Side-chain chemistry at a nanobody interface with MIX23

The target was protein MIX23 from Strongyloidea, possibly a single domain of it. Its sequence: MSSSAQVDCKDLAAFMTRLGALRKADDSVIIELNDALPTQSFHPKNSRATCEHVGKRLAELQLERIALIERCLSENQQQENSVPQGTMEARLLRNTIRQIRAEFEVEEIIGARTRKAVDERCGKIF

The binder was a nanobody, numbered sequentially here rather than by an antibody scheme. Its starting sequence: QVQLQESGGGLVMTGGSLRLSCAVSGRSSRFYDKAWFRQAPGKEREFVSGMVAPGGSTYSADSVKDRFTISRDKTKNTVYLQMNSLKPEDTAVYYCAAGPPGYVGDGSPPENYAYWGQGTQVTVSS

This is the structural model for those sequences.
């Protein structure tokens, strides 16, 4: 489970693969929510505990993805600063930086979707 | 760490309006839930209005929901509280707060927010 090796942020494909895996982790949490509600009869207190747990797990997962995006953005920006401007290498790094930065907007879309899913099952329990 | 700075408080007549601002900075701060709280002298800090990130859903306390509106400017990473039809009972120090994303329903207690601004005084005179 644990690995101390970090994704090589200079390898865009490796970054996208790791980010995609972390994004898929949301799916299993949503399946857990759907299995627990509404197909099972629970007291409102048990439903509240489930909703709080799912919300926290989704938040923690998203923060982990955001941390990955920020680290890789920072590392590529640092590398761009170390190469001469106007070179092909600098242009490739700017393109990589733009692609990594765009993943924040994808995270906003994902977060809105998962929040809606949680609200549909949990919105009236509080 | 996340830092919050409120501004826009002041003295206003009953029936008047004010717009409070909360400048937010820090790593990943755009993905934290934001809220306004207020504290009148001798009273406990109470929830006023909040915004869930991502997605931008908003919630307000019943006592202000027809008069106060929370909004944001994502490009400036700033959260606003538009306060209309102000009453003397709205007199308080208003605080901006931020916490990790999660399920909050129709407001959360202050203990769920890890980061707080210094506060801005709003005084509504008769």
């Amino acid at each position: 489970m644990s690995s101390s090796a970090q994704v090589d942020c200079k390898d865009l494909a490796a970054f996208m693969t790791r980010l995609g895996a972390l994004r898929k982790a949301d799916d299993s949490v949503i399946i857990e929510l759907n299995d627990a509600l509404p197909t099972q009869s629970f007291h409102p207190k048990n439903s509240r505990a489930t909703c709080e747990h799912v919300g926290k797990r989704l938040a923690e997962l998203q923060l982990e993805r955001i941390a990955l995006i920020e680290r890789c953005l920072s590392e590529n920006q640092q590398q761009e600063n170390s190469v001469p401007q106007g070179t092909m290498e600098a242009r490739l790094l700017r393109n990589t930086i733009r692609q990594i930065r765009a993943e924040f907007e994808v995270e906003e879309i994902i977060g809105a979707r998962t929040r809606k899913a949680v609200d549909e099952r949990c919105g009236k329990i509080f | 760490q996340v830092q919050l700075q409120e501004s826009g408080g002041g003295l206003v007549m009953t029936g008047g309006s004010l717009r409070l601002s909360c400048a937010v900075s820090g790593r990943s701060s755009r993905f934290y839930d934001k809220a306004w709280f207020r504290q009148a002298p001798g009273k406990e800090r109470e929830f006023v209005s909040g915004m869930v990130a991502p997605g931008g859903s908003t919630y307000s306390a019943d006592s202000v929901k027809d008069r106060f509106t929370i909004s944001r400017d994502k490009t400036k990473n700033t959260v606003y509280l538009q306060m209309n039809s102000l009453k003397p009972e709205d007199t308080a120090v208003y605080y901006c707060a931020a916490g990790p994303p999660g399920y909050v329903g129709d407001g959360s207690p202050p203990e769920n927010y890890a980061y707080w601004g210094q506060g801005t005084q709003v005084t509504v005179s008769s």

The site lay on two helical stretches of the target, roughly Cys51 to Gln77 and Phe104 to Asp119, and on the tail ending in Phe126. All structures and changes in binding described here were predicted, not measured. Each round added mutations to the template, the best design so far, and was judged against it.

Round 1. V52A shortened a CDR2 valine that rested against the target's Arg115. Predicted binding was essentially unchanged, and the template was kept. Alanine only grazed Arg115, which suggested that this packing contributed little.

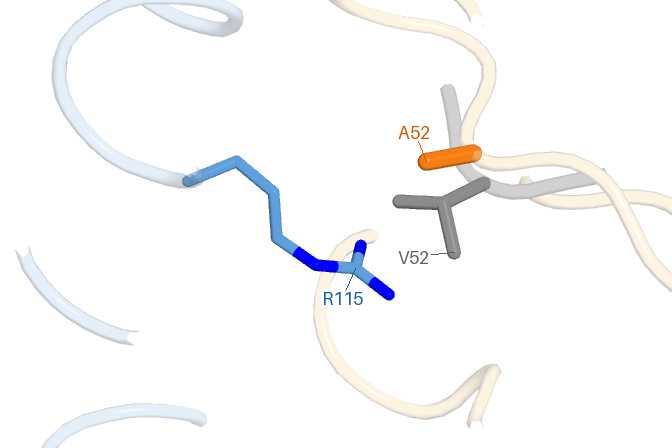
V52A beside the target's Arg115, with the old side chain gray, the new one orange and target residues blue. In every panel, a dashed line is a polar contact in that particular model; a bond that most other predictions lack is treated as absent in the text.

Round 2. Y103D replaced a CDR3 tyrosine that lightly touched the target's Gly55, Arg115 and Phe126. Computed binding went down sharply. The variant had no reliable pose, and tyrosine's faint contacts did not explain so large a loss. A charged carboxylate may have been a poor substitute for the ring.

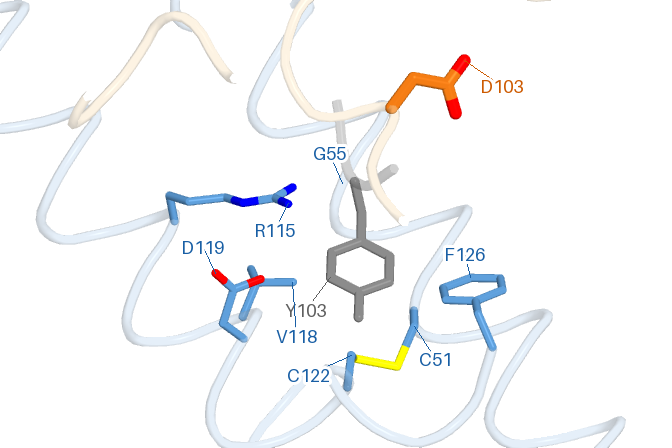
Y103D overlaid on the template's pose, near the target's Gly55, Arg115 and Phe126.

Round 3. R27Q+F31Y+G55E changed three binder residues: Arg27 formed a salt bridge with the target's Glu70, Phe31 packed against Ile66, Phe104, Glu107 and Glu108, and Gly55 brushed Ala112. Predicted binding was much weaker, and the variant could not be placed with confidence. The lost positive charge, the added hydroxyl or the new acid could each have been responsible.

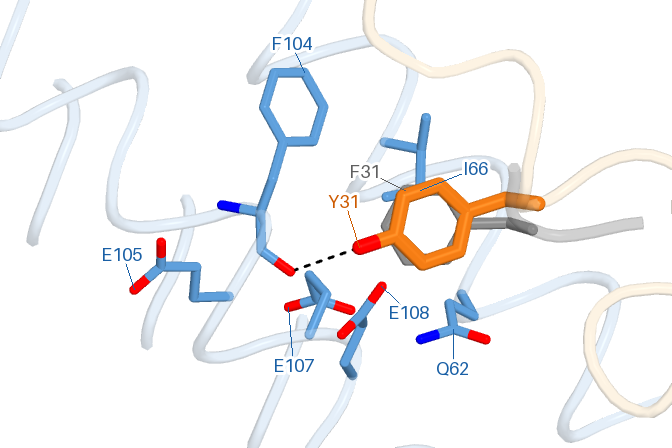
F31Y among the target's Ile66, Phe104, Glu107 and Glu108.

Round 4. F31R alone put arginine in place of the CDR1 ring lying between the target's Ile66, Phe104, Glu107 and Glu108. This was expected to reduce affinity greatly. No dependable pose emerged. Despite the nearby glutamates, a flexible, charged chain probably could not stand in for a flat, nonpolar ring.

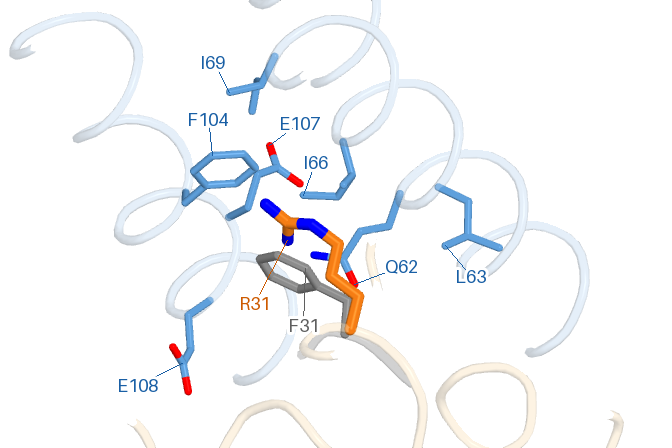
F31R overlaid on the template's pose, with the target's Ile66, Phe104, Glu107 and Glu108.

Round 5. Y103N placed a neutral amide where tyrosine skimmed the target's Gly55, Arg115 and Phe126. Computed binding went down, though less than with aspartate. The pose was again uncertain. Charge was thus unlikely to be the whole problem, and the ring's size or shape seemed to matter.

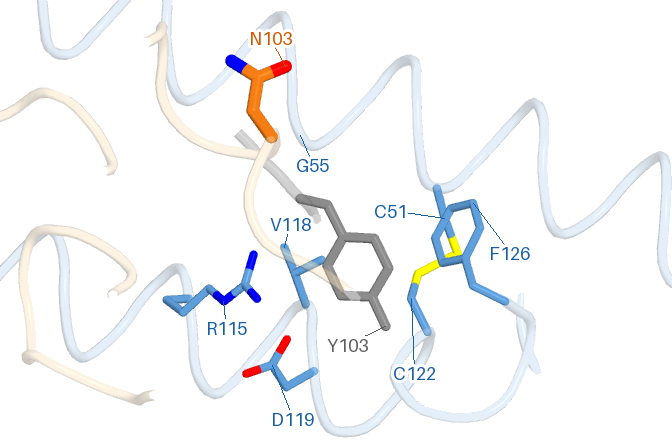
Y103N overlaid on the template's pose, near the target's Gly55, Arg115 and Phe126.

Round 6. P54N exchanged a CDR2 proline that lay against the target's Gly111. Predicted binding was stronger, and this design became the template. Asn54 kept that packing and added a hydrogen bond to the target's Gln62. Its short amide probably helped by linking the two helices, which proline's nonpolar ring could not do.

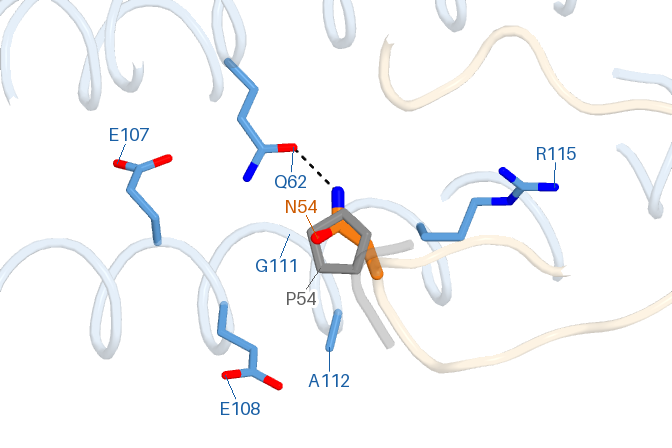
P54N with the target's Gln62, Gly111 and Arg115.

Round 7. N54T+V104D+G105M altered the binder's Asn54, which contacted the target's Gln62 and Gly111, and two CDR3 residues: Val104 grazed Arg115 and Phe126, and Gly105 grazed Phe126. The combination was expected to reduce affinity. Thr54 lost the hydrogen bond, Asp104 found no stable partner, and Met105 packed on the target's Ile125. The missing bond was a plausible cause, though it was not isolated.

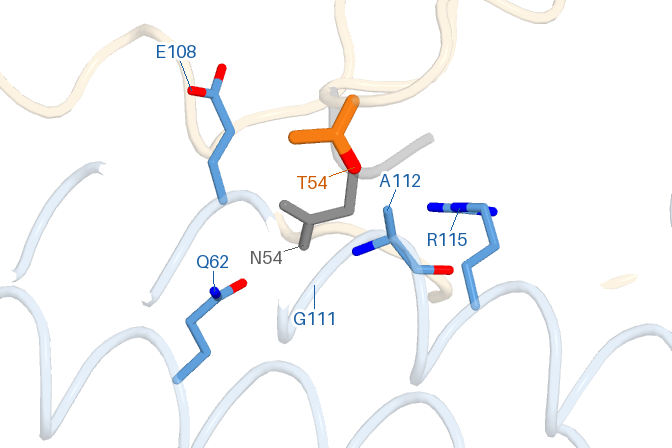
N54T near the target's Gln62, Gly111 and Ala112.

Round 8. N54Y+Y103S+G105S again replaced Asn54, the partner of the target's Gln62 and Gly111, along with Tyr103, by now resting on Lys56 and Ala59, and Gly105, at the edge of Phe126. Predicted binding was weaker. Tyr54 kept the hydrogen bond and packed more widely, reaching Glu108 and Ala112, but neither serine held a contact. Losing the ring at 103 may have outweighed any gain, consistent with rounds 2 and 5.

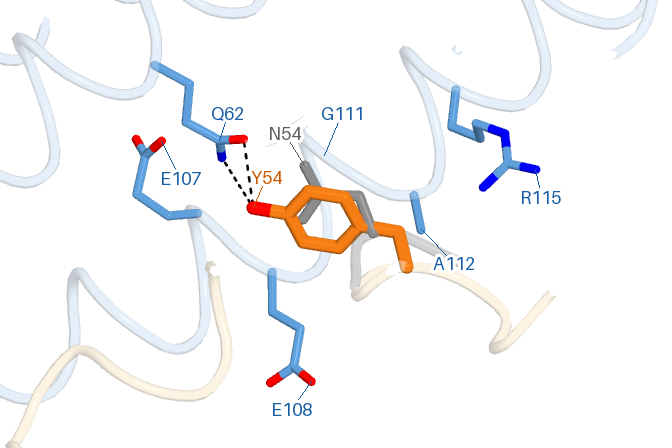
N54Y with the target's Gln62, Glu108, Gly111 and Ala112.

Round 9. F31I substituted a branched hydrocarbon for the ring that met the target's Ile66, Phe104, Glu107 and Glu108. Computed binding fell steeply, leaving no trustworthy pose. Hydrophobicity alone was apparently not enough, and the patch seemed to need phenylalanine's reach and flat face.

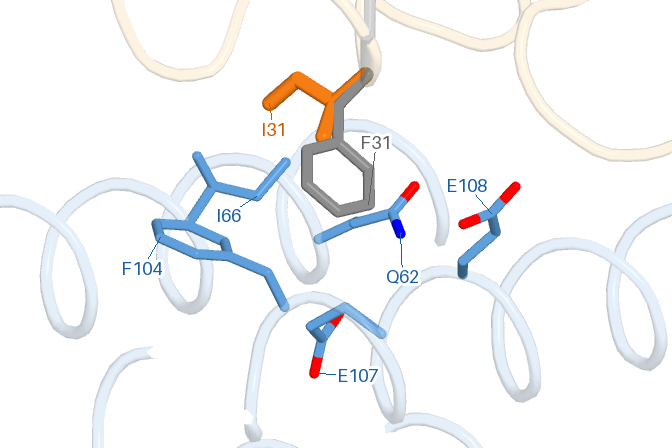
F31I overlaid on the template's pose, with the target's Ile66, Phe104, Glu107 and Glu108.

Round 10. G55S gave a small side chain to a CDR2 glycine that just reached the target's Ala112. Predicted binding was far weaker, and the pose was unresolved. So faint a contact could not account for this. Glycine adopts backbone angles that other residues resist, and the loop may have depended on them.

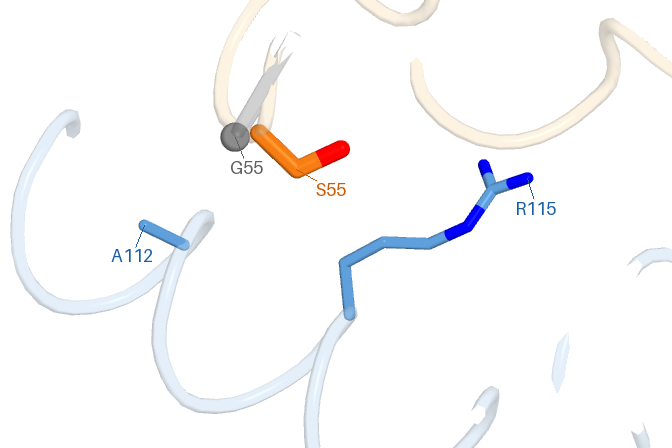
G55S overlaid on the template's pose, beside the target's Ala112 and Arg115.

Round 11. Y59F removed the hydroxyl from a CDR2 tyrosine that had originally hydrogen-bonded to the target's Arg115 but now only brushed Phe126. The mutation was expected to reduce affinity. The binder shifted, leaving Phe59 lightly touching Ile125. Its Phe31 and Asn54 gained contacts, while Arg30 and Val52 lost packing on the target's Phe104 and Arg115, respectively. The hydroxyl may have helped set the pose, although the contacts did not show how.

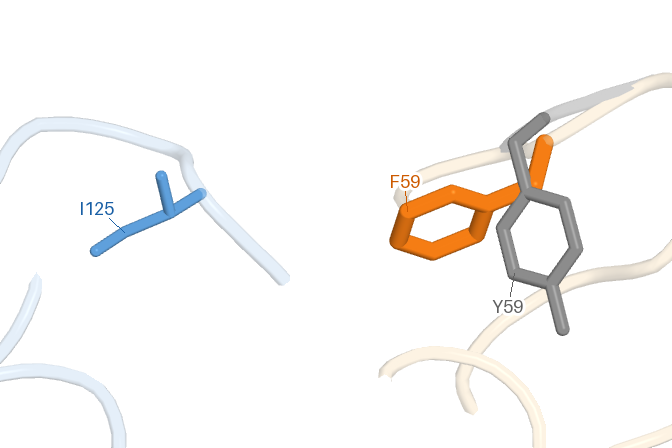
Y59F near the target's Ile125, with the old binder overlaid on the new pose.

Round 12. G102R introduced a long, basic side chain at a CDR3 glycine then in marginal contact with the target's Arg115 and Phe126. Computed binding went up greatly, making this the new template. Arg102 hydrogen-bonded to Arg115 through its backbone, as glycine had in the starting design. The binder's Tyr103 left Lys56 to pack on Leu58 and hydrogen-bond to Gln62, and Asn54 packed on Arg115. With no salt bridge from the new arginine, the gain probably came from a better-seated loop.

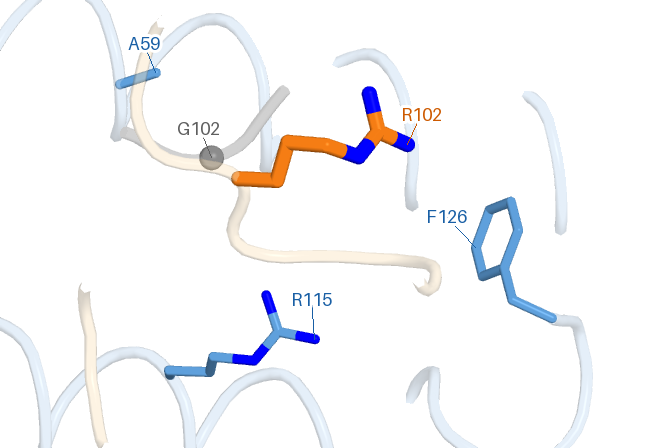
G102R with the target's Ala59, Arg115 and Phe126.

Round 13. N54Q+G55L+P101F enlarged three binder residues: Asn54 contacted the target's Gln62, Gly111 and Arg115, Gly55 skimmed Ala112, and Pro101 rested on Leu63. Predicted binding was weaker. In a shifted pose, Gln54 hydrogen-bonded to Gln62 and Arg115, Leu55 packed on Arg115 and Lys116, and Phe101 met the target's Gly55, Arg115 and Phe126. However, Arg102 lost its backbone bond and Tyr103 left Leu58 and Ala59. The added bulk seemed to displace contacts worth more than those it created.

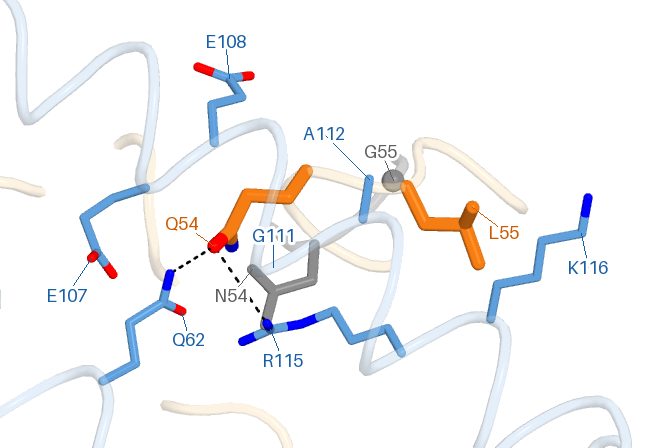
N54Q and G55L near the target's Gln62, Gly111, Arg115 and Lys116.

Round 14. K34Y+V52G+V104S changed the binder's Lys34, which had no lasting target contact, Val52, which lay on Arg115, and Val104, which packed against Cys51, Cys122 and Phe126. Computed binding went down. Tyr34 made no steady contact, Gly52 only grazed the target, and Ser104 kept just Cys51, adding a hydrogen bond to its backbone. The binder's Asp33 gained a salt bridge with Arg115, but Asn54 and Pro101 lost packing. Reduced nonpolar contact was a possible cause, though no single mutation could be blamed.

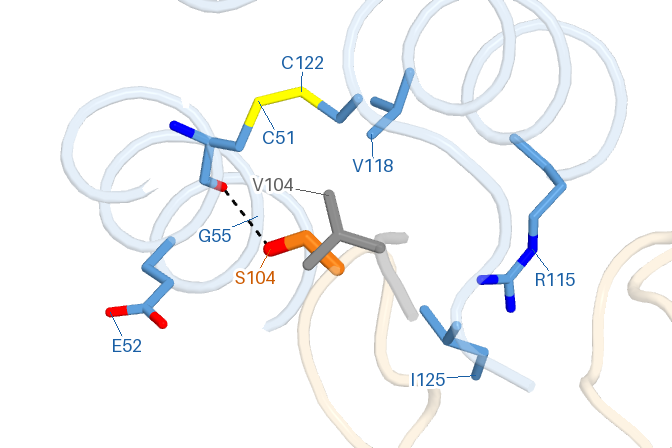
V104S with the target's Cys51, Glu52 and Cys122.

Round 15. S28V+G107L+A114S replaced a CDR1 serine that hydrogen-bonded to the target's Glu70, plus two CDR3 residues without steady contacts. The set was expected to enhance affinity and was carried forward. Val28 packed on Ile66 and Glu70, Leu107 brushed Ile125, and Ser114 stayed clear of the target. Elsewhere, the binder's Arg27 gained packing on Leu73 and Tyr59 on Phe126, and Asn54 traded packing on Arg115 for a backbone hydrogen bond, while Val104 left Cys122 and Phe126. Covering Ile66 may have helped, but the credit belonged to the set.

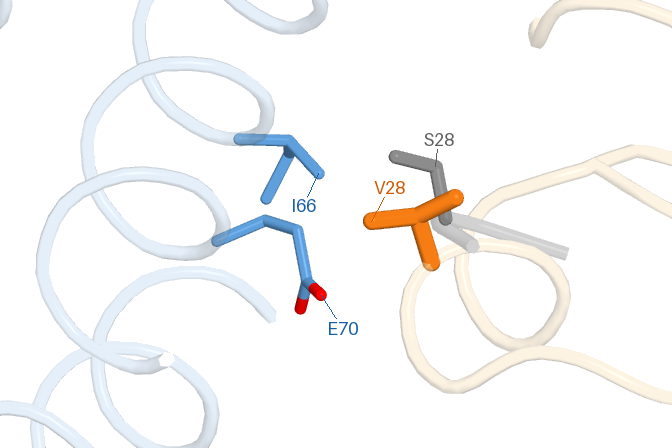
S28V beside the target's Ile66 and Glu70.

Round 16. F31V shrank the residue spanning the target's Ile66, Phe104, Glu107 and Glu108. Predicted binding was much weaker. Val31 reached only Gln62 and Ile66, and the binder's Arg27 gained contact with Phe104 but lost its hydrogen bond to Ser74. As with the other replacements, the likely problem was a poorer fit across both helices than phenylalanine provided.

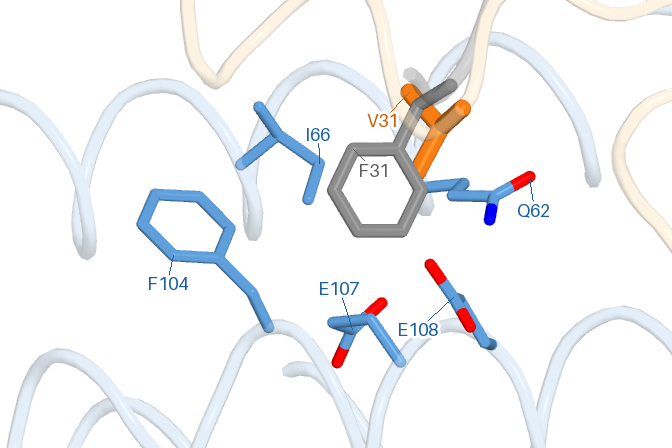
F31V among the target's Gln62, Ile66, Phe104 and Glu108.

Round 17. R27K+G55E+Y103S altered the binder's Arg27, which engaged Glu70, Leu73 and Ser74, Gly55, which grazed Ala112, and Tyr103, which now packed on Leu58, Ala59, Thr114, Arg115 and Val118 and hydrogen-bonded to Gln62 and Arg115. Computed binding dropped sharply. Lys27 lost the salt bridge, Glu55 held no contact, and Ser103 kept only the backbone bond to Arg115. Asn54 also lost its hydrogen bonds. All three mutations plausibly contributed, in unknown shares.

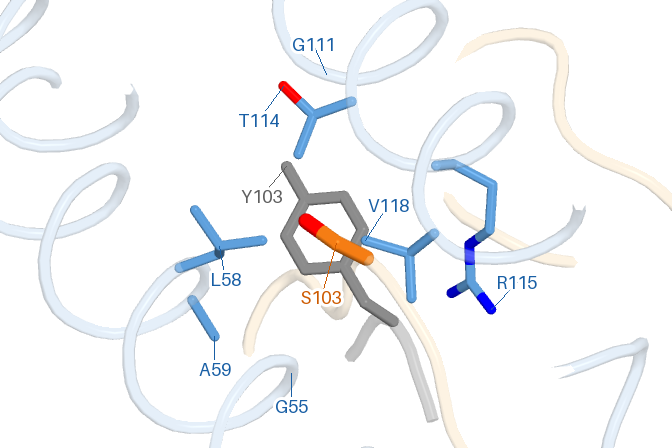
Y103S with the target's Leu58, Ala59, Thr114, Arg115 and Val118.

The best design came from round 15 and carried S28V+P54N+G102R+G107L+A114S. Its modelled interface was confident, and its predicted binding was far stronger than at the start. Its sequence: QVQLQESGGGLVMTGGSLRLSCAVSGRVSRFYDKAWFRQAPGKEREFVSGMVANGGSTYSADSVKDRFTISRDKTKNTVYLQMNSLKPEDTAVYYCAAGPPRYVGDLSPPENYSYWGQGTQVTVSS

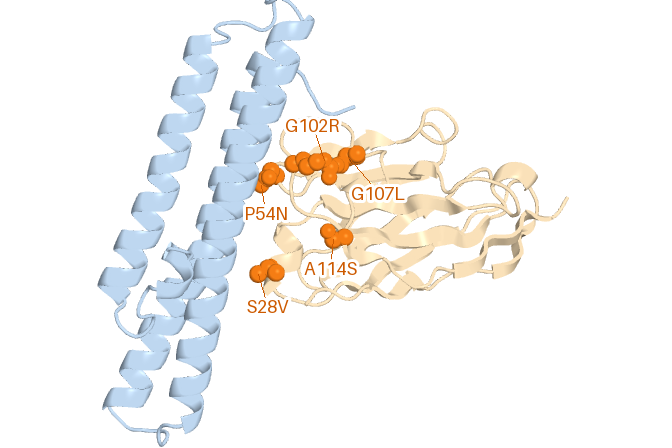
The final complex, with the target pale blue, the binder pale orange and side chains that differ from the start as orange spheres.

For this target, the predictions favored two aromatic binder residues bridging the helices: Phe31 against Ile66, Phe104, Glu107 and Glu108, and Tyr103 against Leu58, Ala59, Thr114, Arg115 and Val118. They also favored a short amide at binder position 54 to reach the target's Gln62, and arginine at 102, with the backbone of all three of positions 54, 102 and 103 hydrogen-bonding to Arg115. The binder's Arg27, Arg30 and Lys74 matched the acidic side of the site, formed by Glu70, Glu105 and Glu108, although their individual worth was not tested. Valine at 28 suited Ile66, with support only from a combined change.

The predictions argued against replacing the binder's Phe31, putting small polar residues at 103, adding a side chain to Gly55 or removing the hydroxyl of Tyr59, whereas position 52 tolerated alanine. Extra bulk was disfavored when its new contacts came at the expense of the seating of CDR3.